# Antibody substitutions against a CopY family regulator

The target is a CopY family transcriptional regulator from Actinomycetota, possibly a single domain of it. The site spans a helical face and neighbouring strands and loops rich in arginine.

Target sequence: MGWMEAERRGRGDLKQQVLTLLLASDVPMTPAEVRDAIDADLAYTTVMTVLNRLSGQGLVARRRSGRAYAYTAVVDRAEVTARQMQRLLATGEDRVAVLRQFLGVLSDDDERALIELIGRIDEDDTR

The binder is an antibody Fv with heavy (HC) and light (LC) chains, starting from: VH: EVQLVQSGAEVKKPGSSVKVSCKASGYTFTDFEMHWVRQAPGQGLEWIGEINTEYDFTNYNQKFKDRATLTVDKSTSTAYMELSSLRSEDTAVYYCARPTDLDDDSDAFHIWGQGTLVTVSS VL: DIQMTQSPSSVSASVGDRVTITCKASQGISYYLAWYQQKPGKSPKLLIYAANKLASGVPSRFSDSGSGTDFTLTISSLQPEDFATYFCQQEFLQPFTFGGGTKVEIK

Predicted complex (target, then binder):
């Protein structure tokens, strides 16, 4: 079956598509529901593999619903956005150059926030 | 009647590997994931990982990802946890545990194996 | 990782006392919290799951309150058989994590 190559190529992209779908969803979704929303021609086990990986990475919570799990994205949009930024950075060849350009486009408020965060020894959400 | 019965205690040298078995009975093995949890002497509990017993998908606590390997044998209803490159701090009781069937909305560990003491000493 | 902070680390109490044990999560975990009892040389025993549901065969003197980040296990009238170590565990996100434990000792 030559289709393994196509499925393997799409795994990273599919993971982002699934996560984005779950973030937009108001309700937990089963693997079958996720498959049908993205591409009904995907193998069920391919979608389950992606959902399992997302769960193991702490990006989605799962709840047993009968014999299957239903999945929800962690509701922290800031964390999802940060992971997308990290993926973009990780695929680049010159990470320092990218970071320098990113710093150059920050708003004054965002620059001040970043400097404050870098300057801390401990992270404390109560502030 | 639901039981998880683990293999016996092991004494290992640093740098070696250990493989602990967990035989399930009294329920349909493929209906539940199998989890592994350890407890160093006098310490708290630490989740090692899980394996989907139907499809063999695994998730690991990142601490163990490079050293732990979880497997299952469906024909014998047995799960295995292998830990490689053993160190003295790996001395612990290792448990297999199965999620509850008391409520669909919980994965709390209702059924535990009796534990397997693994001692790593030089 | 979701850090589970459990307190106190130990408590010494008399039979009949009300004992409370707290567990705090570093982020919201909704109701996905379990409590376990462990006696020396034994496997953990599930007491409470989904933050407020008593496992089968667990005495009604055990109860939990809380949701989100702050949870409390209460033993309303301590009995001699309640001498044990108690652990909370979040069941919300992997990696699943446990509190450090609370040893309940009879004074």
């Amino acid at each position: 079956m030559g289709w393994m190559e196509a499925e393997r190529r799409g795994r990273g992209d599919l993971k982002q598509q699934v996560l984005t779908l779950l973030l937009a969803s108001d309700v937990p979704m089963t693997p079958a529901e996720v498959r049908d929303a993205i591409d009904a021609d995907l193998a069920y086990t391919t979608v389950m593999t992606v959902l399992n990986r997302l769960s193991g990475q702490g990006l989605v919570a799962r709840r047993r619903s009968g014999r299957a799990y239903a999945y929800t994205a962690v509701v922290d949009r800031a964390e999802v956005t940060a992971r997308q930024m990290q993926r973009l950075l990780a695929t680049g060849e010159d990470r320092v150059a990218v970071l320098r350009q990113f710093l150059g486009v920050l708003s004054d408020d965002d620059e001040r926030a970043l400097i404050e965060l870098i300057g801390r020894i401990d992270e404390d959400d109560t502030r | 009647e639901v039981q998880l019965v683990q293999s016996g205690a092991e004494v290992k040298k640093p740098g070696s590997s250990v493989k602990v078995s967990c035989k399930a009975s009294g329920y349909t093995f493929t209906d539940f994931e199998m989890h592994w949890v350890r407890q160093a002497p006098g310490q708290g509990l630490e989740w090692i990982g899980e394996i989907n017993t139907e499809y063999d998908f695994t998730n690991y606590n990142q601490k163990f990802k490079d050293r732990a390997t979880l497997t299952v044998d469906k024909s014998t209803s047995t799960a295995y946890m292998e830990l490689s490159s053993l160190r003295s701090e790996d001395t612990a009781v290792y448990y297999c545990a199965r999620p509850t069937d008391l409520d669909d909305d919980s994965d709390a560990f209702h059924i535990w194996g009796q534990g397997t003491l693994v001692t790593v000493s030089s | 990782d979701i850090q589970m902070t459990q307190s106190p680390s130990s408590v010494s109490a008399s039979v009949g006392d009300r004992v409370t044990i707290t567990c705090k999560a570093s982020q919201g975990i909704s109701y996905y919290l379990a409590w376990y009892q462990q006696k020396p040389g034994k496997s953990p025993k599930l007491l409470i799951y989904a933050a407020n549901k008593l496992a089968s065969g667990v005495p009604s003197r055990f109860s939990d309150s809380g949701s989100g980040t702050d949870f409390t296990l209460t033993i309303s009238s301590l009995q001699p058989e309640d001498f044990a170590t108690y652990f909370c565990q979040q069941e919300f996100l992997q990696p699943f994590t446990f509190g450090g434990g609370t040893k309940v000792e009879i004074k």

Numbering is sequential along each chain, and binder residues carry an HC or LC label. All structures and binding effects here are computed, not measured. Each mutant is compared with the reference, the best design so far, which is initially the starting Fv.

## HC Asp31Glu

Q: If the HC Asp31Glu mutant were made, would it lose grip on the target?

A: No, its predicted grip stays about the same. Both versions of this CDR-H1 residue hydrogen-bond to target Arg64 through their backbone, which plausibly makes side-chain length unimportant. The reference is unchanged.

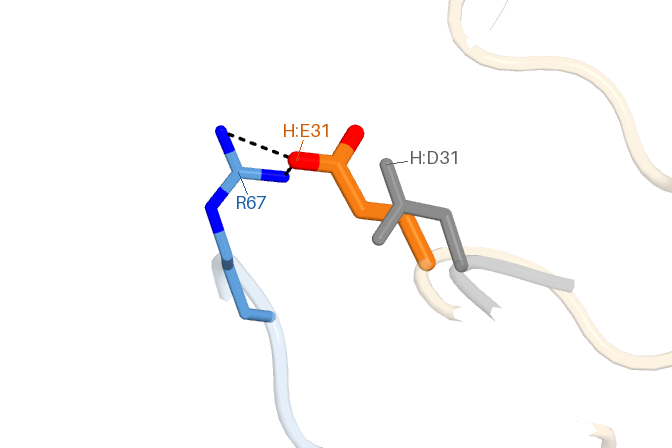
HC Asp31Glu beside target Arg67, with the old side chain gray, the new one orange and the target's residues blue. In every panel, a dashed line is a polar contact in that particular model; the text goes by what most predictions agree on, which may be fewer bonds.

## HC Asn59Tyr

Q: Is binding lower or higher after HC Asn59Tyr?

A: Far lower, by prediction. In CDR-H2, the asparagine hydrogen-bonds to the backbone and side chain of target Asn52 and rests against target Gly56. The mutant cannot be placed reliably, perhaps because a ring is too large for this close polar fit. Asparagine stays.

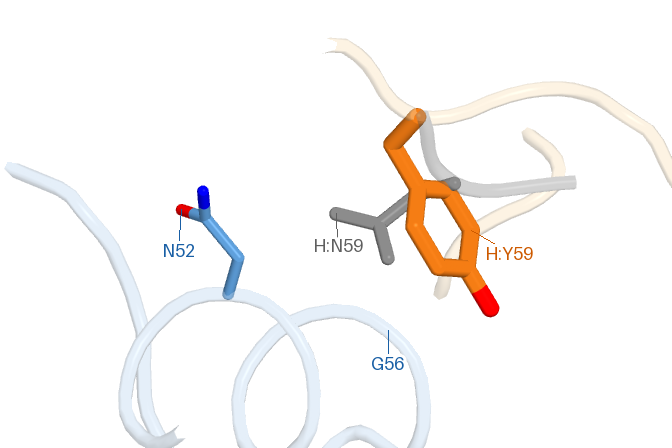
HC Asn59Tyr with target Asn52 and Gly56.

## HC Asp107Tyr

Q: Could HC Asp107Tyr cost the binder some of its grip?

A: Yes, the modelled grip loosens greatly. The CDR-H3 aspartate lies against target Tyr69, whereas the mutant has no dependable binding arrangement. Adding bulk and removing negative charge near the target's arginines may both hurt. Aspartate stays.

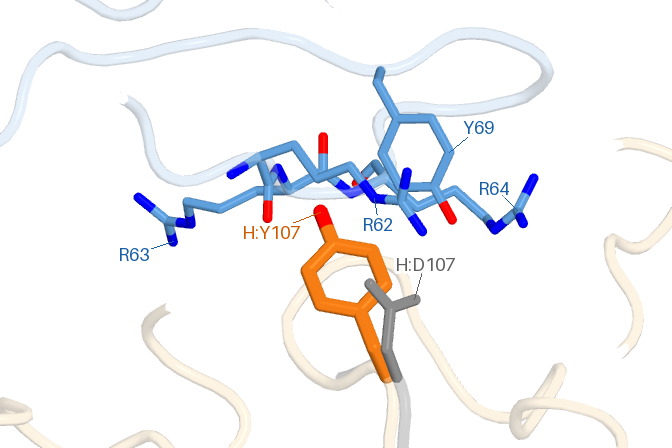
HC Asp107Tyr overlaid on the reference pose, with target Arg62, Arg63, Arg64 and Tyr69.

## HC Thr58Tyr

Q: Would an HC Thr58Tyr mutant lose grip on the target?

A: No, its computed grip is about the same. The CDR-H2 threonine only grazes target Asn52, while tyrosine hydrogen-bonds to it through its own backbone. HC Asp107 also gains a hydrogen bond to target Tyr69. These additions bring no clear benefit, and threonine is kept.

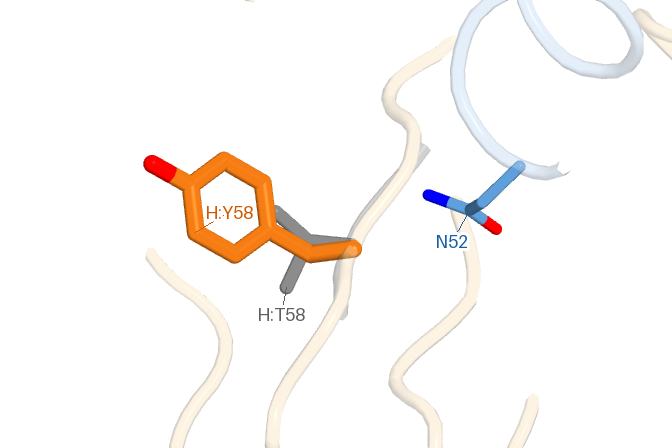
HC Thr58Tyr with target Asn52.

## LC Tyr32Phe

Q: Does binding fall or rise after LC Tyr32Phe?

A: Neither; predicted binding is essentially the same. This CDR-L1 ring still lies against target Arg63 but loses its hydrogen bond to it, while HC Asp107 gains a salt bridge to target Arg62. The hydroxyl seems dispensable, or its loss is offset. The reference keeps tyrosine.

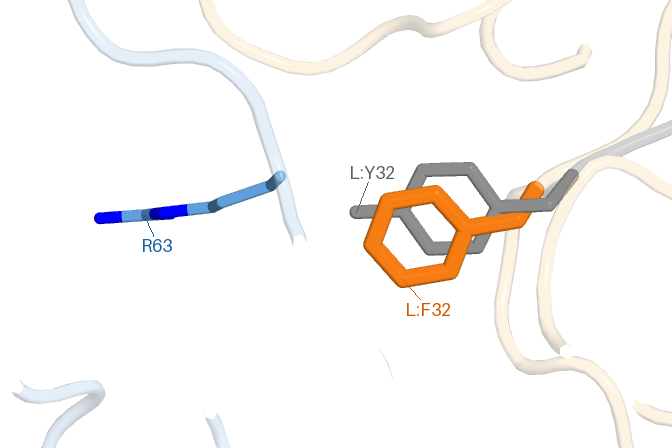
LC Tyr32Phe with target Arg63.

## HC Tyr55Trp

Q: Could HC Tyr55Trp weaken the binder's hold?

A: Yes, the predicted hold is much weaker. The CDR-H2 tyrosine sits against target Thr45 and Met48 on the helical face. No trustworthy complex emerges with tryptophan, whose larger ring may not fit there. Tyrosine remains.

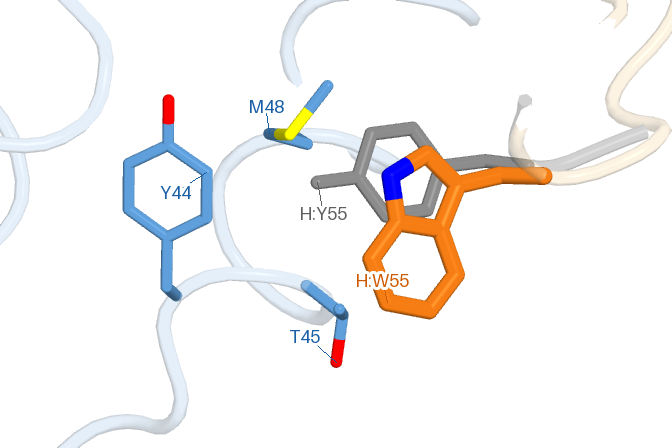
HC Tyr55Trp overlaid on the reference pose, with target Tyr44, Thr45 and Met48.

## LC Tyr32Lys

Q: If the binder carried LC Tyr32Lys, would it lose grip?

A: Yes, its grip is expected to loosen sharply. Tyrosine both presses against target Arg63 and hydrogen-bonds to it, but the mutant's placement is uncertain. Since phenylalanine is tolerated, the likely problem is losing the ring, putting a positive charge beside arginine, or both. Lysine is dropped.

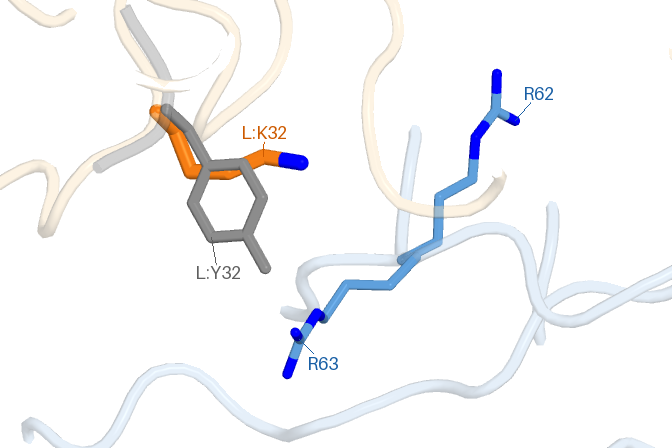
LC Tyr32Lys overlaid on the reference pose, with target Arg62 and Arg63.

## HC Phe57Leu

Q: Is binding lower or higher after HC Phe57Leu?

A: Higher, by prediction. In CDR-H2, leucine keeps phenylalanine's contacts with target Met48 and Asn52 but gives up target Thr49. HC Asp107 gains a salt bridge to target Arg62 and a hydrogen bond to target Tyr69. A smaller hydrophobic side chain may let the binder settle better against the helix. This mutant becomes the reference.

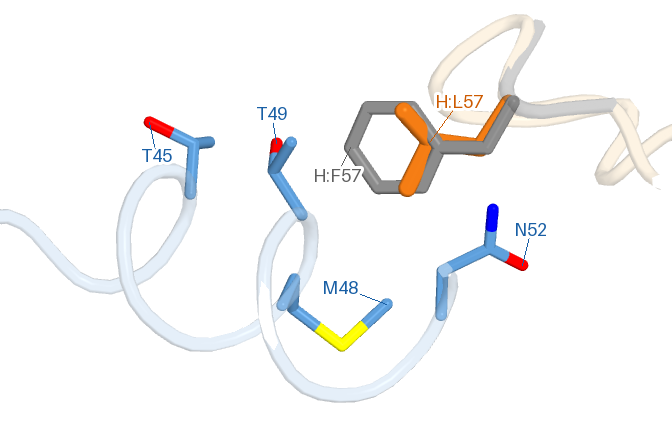
HC Phe57Leu with target Thr45, Met48, Thr49 and Asn52.

## HC Asp104Met

Q: Could HC Asp104Met cost the binder some grip?

A: Yes, the computed grip loosens. The CDR-H3 aspartate shares a backbone-to-backbone hydrogen bond with target Arg64, which methionine merely brushes. Aspartate may favor a suitable loop shape or complement the nearby positive charge, and it is retained.

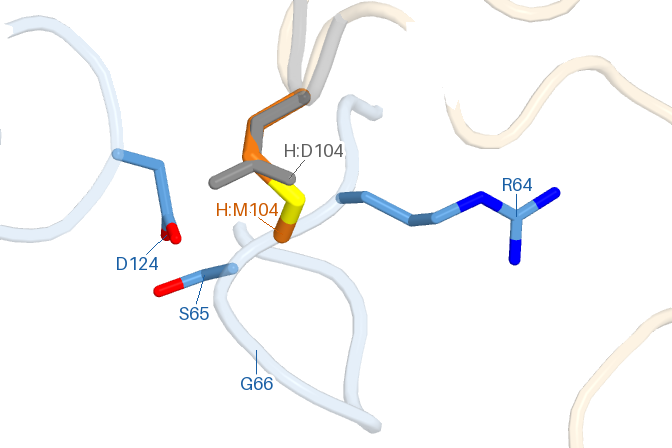
HC Asp104Met, with the reference binder overlaid on the mutant's pose, beside target Arg64, Ser65, Gly66 and Asp124.

## HC Leu57Arg

Q: Would an HC Leu57Arg mutant lose its hold on the target?

A: Yes, its predicted hold is far weaker. Leucine nestles against target Met48 and Asn52, whereas arginine yields no reliable complex. A long, charged side chain probably suits this patch less than either hydrophobic one. Leucine stays.

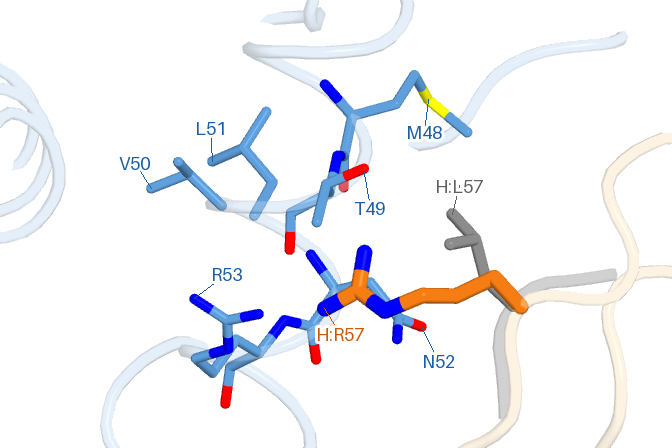
HC Leu57Arg overlaid on the reference pose, with target Met48 through Arg53.

## HC Tyr55Phe

Q: Is binding weaker or stronger after HC Tyr55Phe?

A: Weaker, as modelled. Phenylalanine keeps the contacts with target Thr45 and Met48 and adds target Tyr44, so the contacts do not explain the decline. Together with the tryptophan result, this suggests that both tyrosine's size and its hydroxyl matter. Tyrosine is kept.

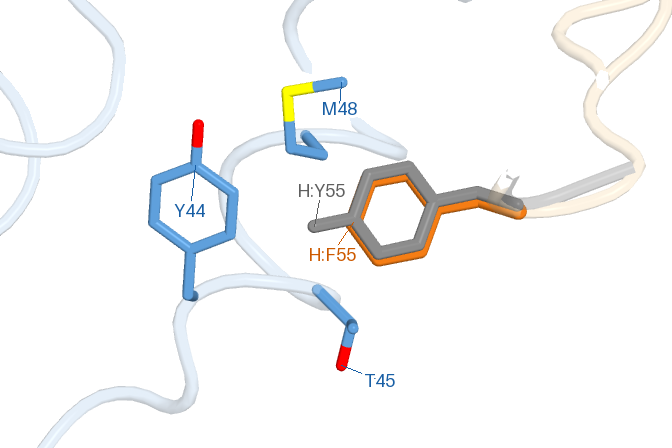
HC Tyr55Phe with target Tyr44, Thr45 and Met48.

## HC Glu33Tyr

Q: Could HC Glu33Tyr cost the binder some of its grip?

A: No, the predicted grip tightens. In the reference, this CDR-H1 glutamate touches and hydrogen-bonds to target Tyr69. Tyrosine loses that bond but lies against both target Arg62 and Tyr69, and the backbone of HC Asp105 gains a hydrogen bond to target Arg63. A ring offers a broad surface to these flat side-chain groups, which may explain the gain. The new reference carries HC Glu33Tyr/Phe57Leu.

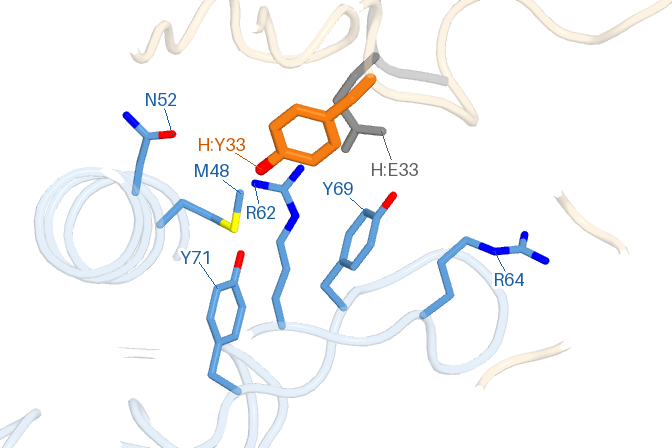
HC Glu33Tyr with target Met48, Asn52, Arg62, Arg64, Tyr69 and Tyr71.

## HC Asp104Tyr

Q: If the HC Asp104Tyr mutant were made, would it lose grip?

A: Yes, its modelled grip loosens. In this reference, aspartate only skims target Arg63, Arg64 and Gly66. Tyrosine settles against target Gly66, but the backbone bond from HC Asp105 to target Arg63 disappears. As with methionine, altered loop shape or lost charge may be responsible. Aspartate stays.

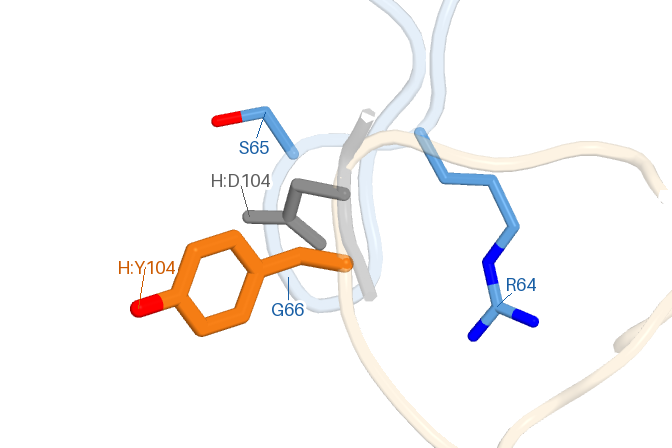
HC Asp104Tyr with target Arg64, Ser65 and Gly66.

## LC Tyr31Asn

Q: Is binding lower or higher after LC Tyr31Asn?

A: Higher, as computed. The CDR-L1 tyrosine has no consistent target contact, whereas asparagine hydrogen-bonds to target Arg63 through both backbone and side chain. LC Tyr32 gains contact with target Ala61, although LC Glu91 loses its backbone bond to target Arg63. The short amide seems well placed to engage that arginine. This substitution joins the reference.

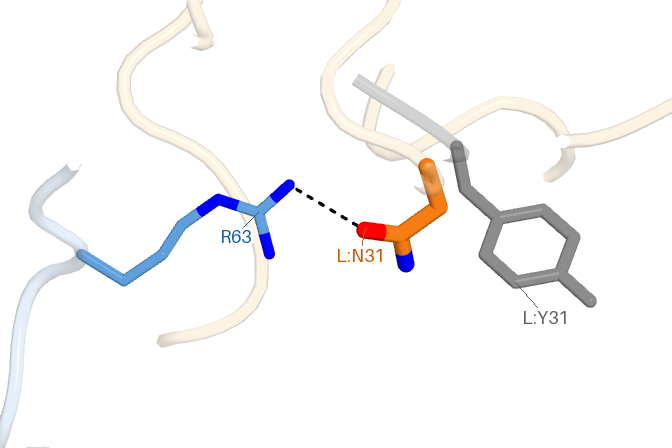
LC Tyr31Asn with target Arg63.

## HC Asp107Gln

Q: Could HC Asp107Gln loosen the binder's grip?

A: Yes, the predicted grip loosens greatly. Aspartate forms a salt bridge with target Arg62 and both touches and hydrogen-bonds to target Tyr69. Glutamine only hydrogen-bonds to target Arg62, at its backbone and side chain. The binder shifts, parting LC Tyr32 and LC Phe92 from target Ala61, and LC Gln94 from target Ser55. With tyrosine also faring badly, a short acidic side chain appears important here. Aspartate is retained.

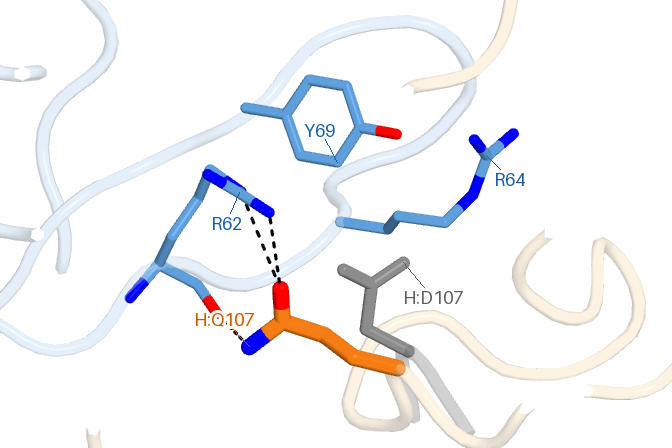
HC Asp107Gln with target Arg62, Arg64 and Tyr69.

## LC Leu93Ser

Q: Would an LC Leu93Ser mutant lose grip on the target?

A: Yes, its grip is expected to be far looser. The CDR-L3 leucine covers target Gly58, Val60 and Val74. The mutant has no convincing placement, probably because serine is too small and polar for this hydrophobic patch. Leucine remains.

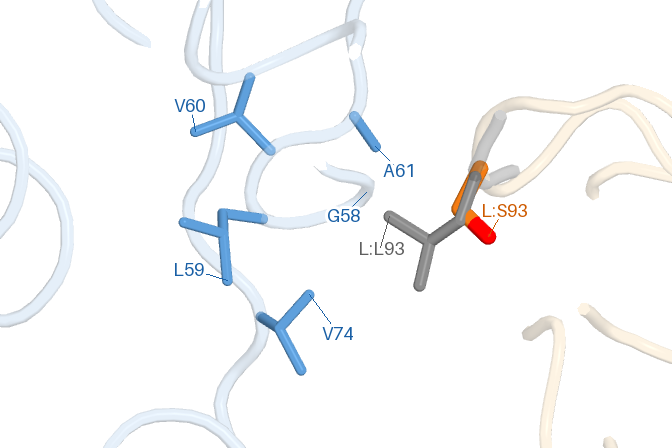
LC Leu93Ser overlaid on the reference pose, with target Gly58, Leu59, Val60, Ala61 and Val74.

## LC Gln94Pro

Q: Does binding fall or rise after LC Gln94Pro?

A: Predicted binding falls steeply. Glutamine rests against target Ser55, while the complex with proline is too uncertain to interpret. Proline restricts the backbone and may distort CDR-L3, including the adjacent LC Leu93. Glutamine stays.

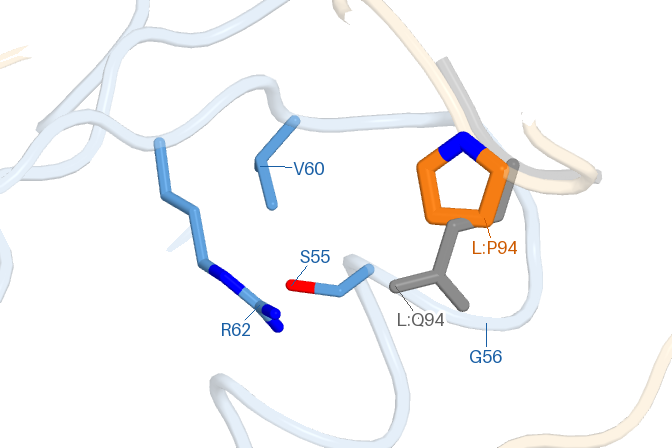
LC Gln94Pro overlaid on the reference pose, with target Ser55, Gly56, Val60 and Arg62.

## HC Glu33Tyr/Phe57Leu with LC Tyr31Asn

The best design overall combines these substitutions. It is predicted to bind far better than the starting Fv, and its interface is modelled with moderate confidence.

Its sequence is: VH: EVQLVQSGAEVKKPGSSVKVSCKASGYTFTDFYMHWVRQAPGQGLEWIGEINTEYDLTNYNQKFKDRATLTVDKSTSTAYMELSSLRSEDTAVYYCARPTDLDDDSDAFHIWGQGTLVTVSS VL: DIQMTQSPSSVSASVGDRVTITCKASQGISNYLAWYQQKPGKSPKLLIYAANKLASGVPSRFSDSGSGTDFTLTISSLQPEDFATYFCQQEFLQPFTFGGGTKVEIK

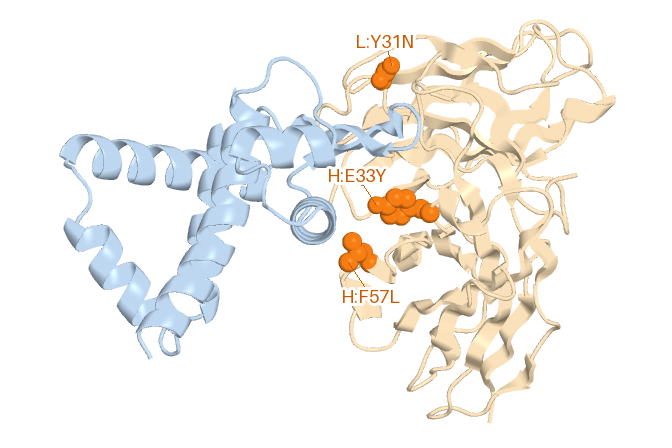
The whole complex, with the target pale blue, the binder pale orange and the side chains of HC Glu33Tyr/Phe57Leu and LC Tyr31Asn as orange spheres.

## What this target wants from a binder

Along the target's strands, the predictions favor a mix of acids, rings and hydrogen-bond partners. Target Arg62 forms salt bridges with HC Asp107 and the untested HC Glu50, yet HC position 33, against target Arg62 and Tyr69, does better with tyrosine than with another acid. Target Arg63 is best served by asparagine at LC 31 and an aromatic ring at LC 32, with aspartate nearby at HC 104.

On the helical face, the predictions favor tyrosine at HC 55, a compact hydrophobic leucine at HC 57 and a hydrogen-bonding asparagine at HC 59. They also favor keeping LC Leu93 over target Val60 and Val74, and LC Gln94 against target Ser55.

They argue against larger rings at HC 55 or a ring at HC 59, positive charge at HC 57 or LC 32, and serine or proline in place of LC Leu93 and LC Gln94, respectively. Removing the hydroxyl of HC Tyr55 or replacing the aspartates at HC 104 and especially HC 107 is also predicted to weaken binding.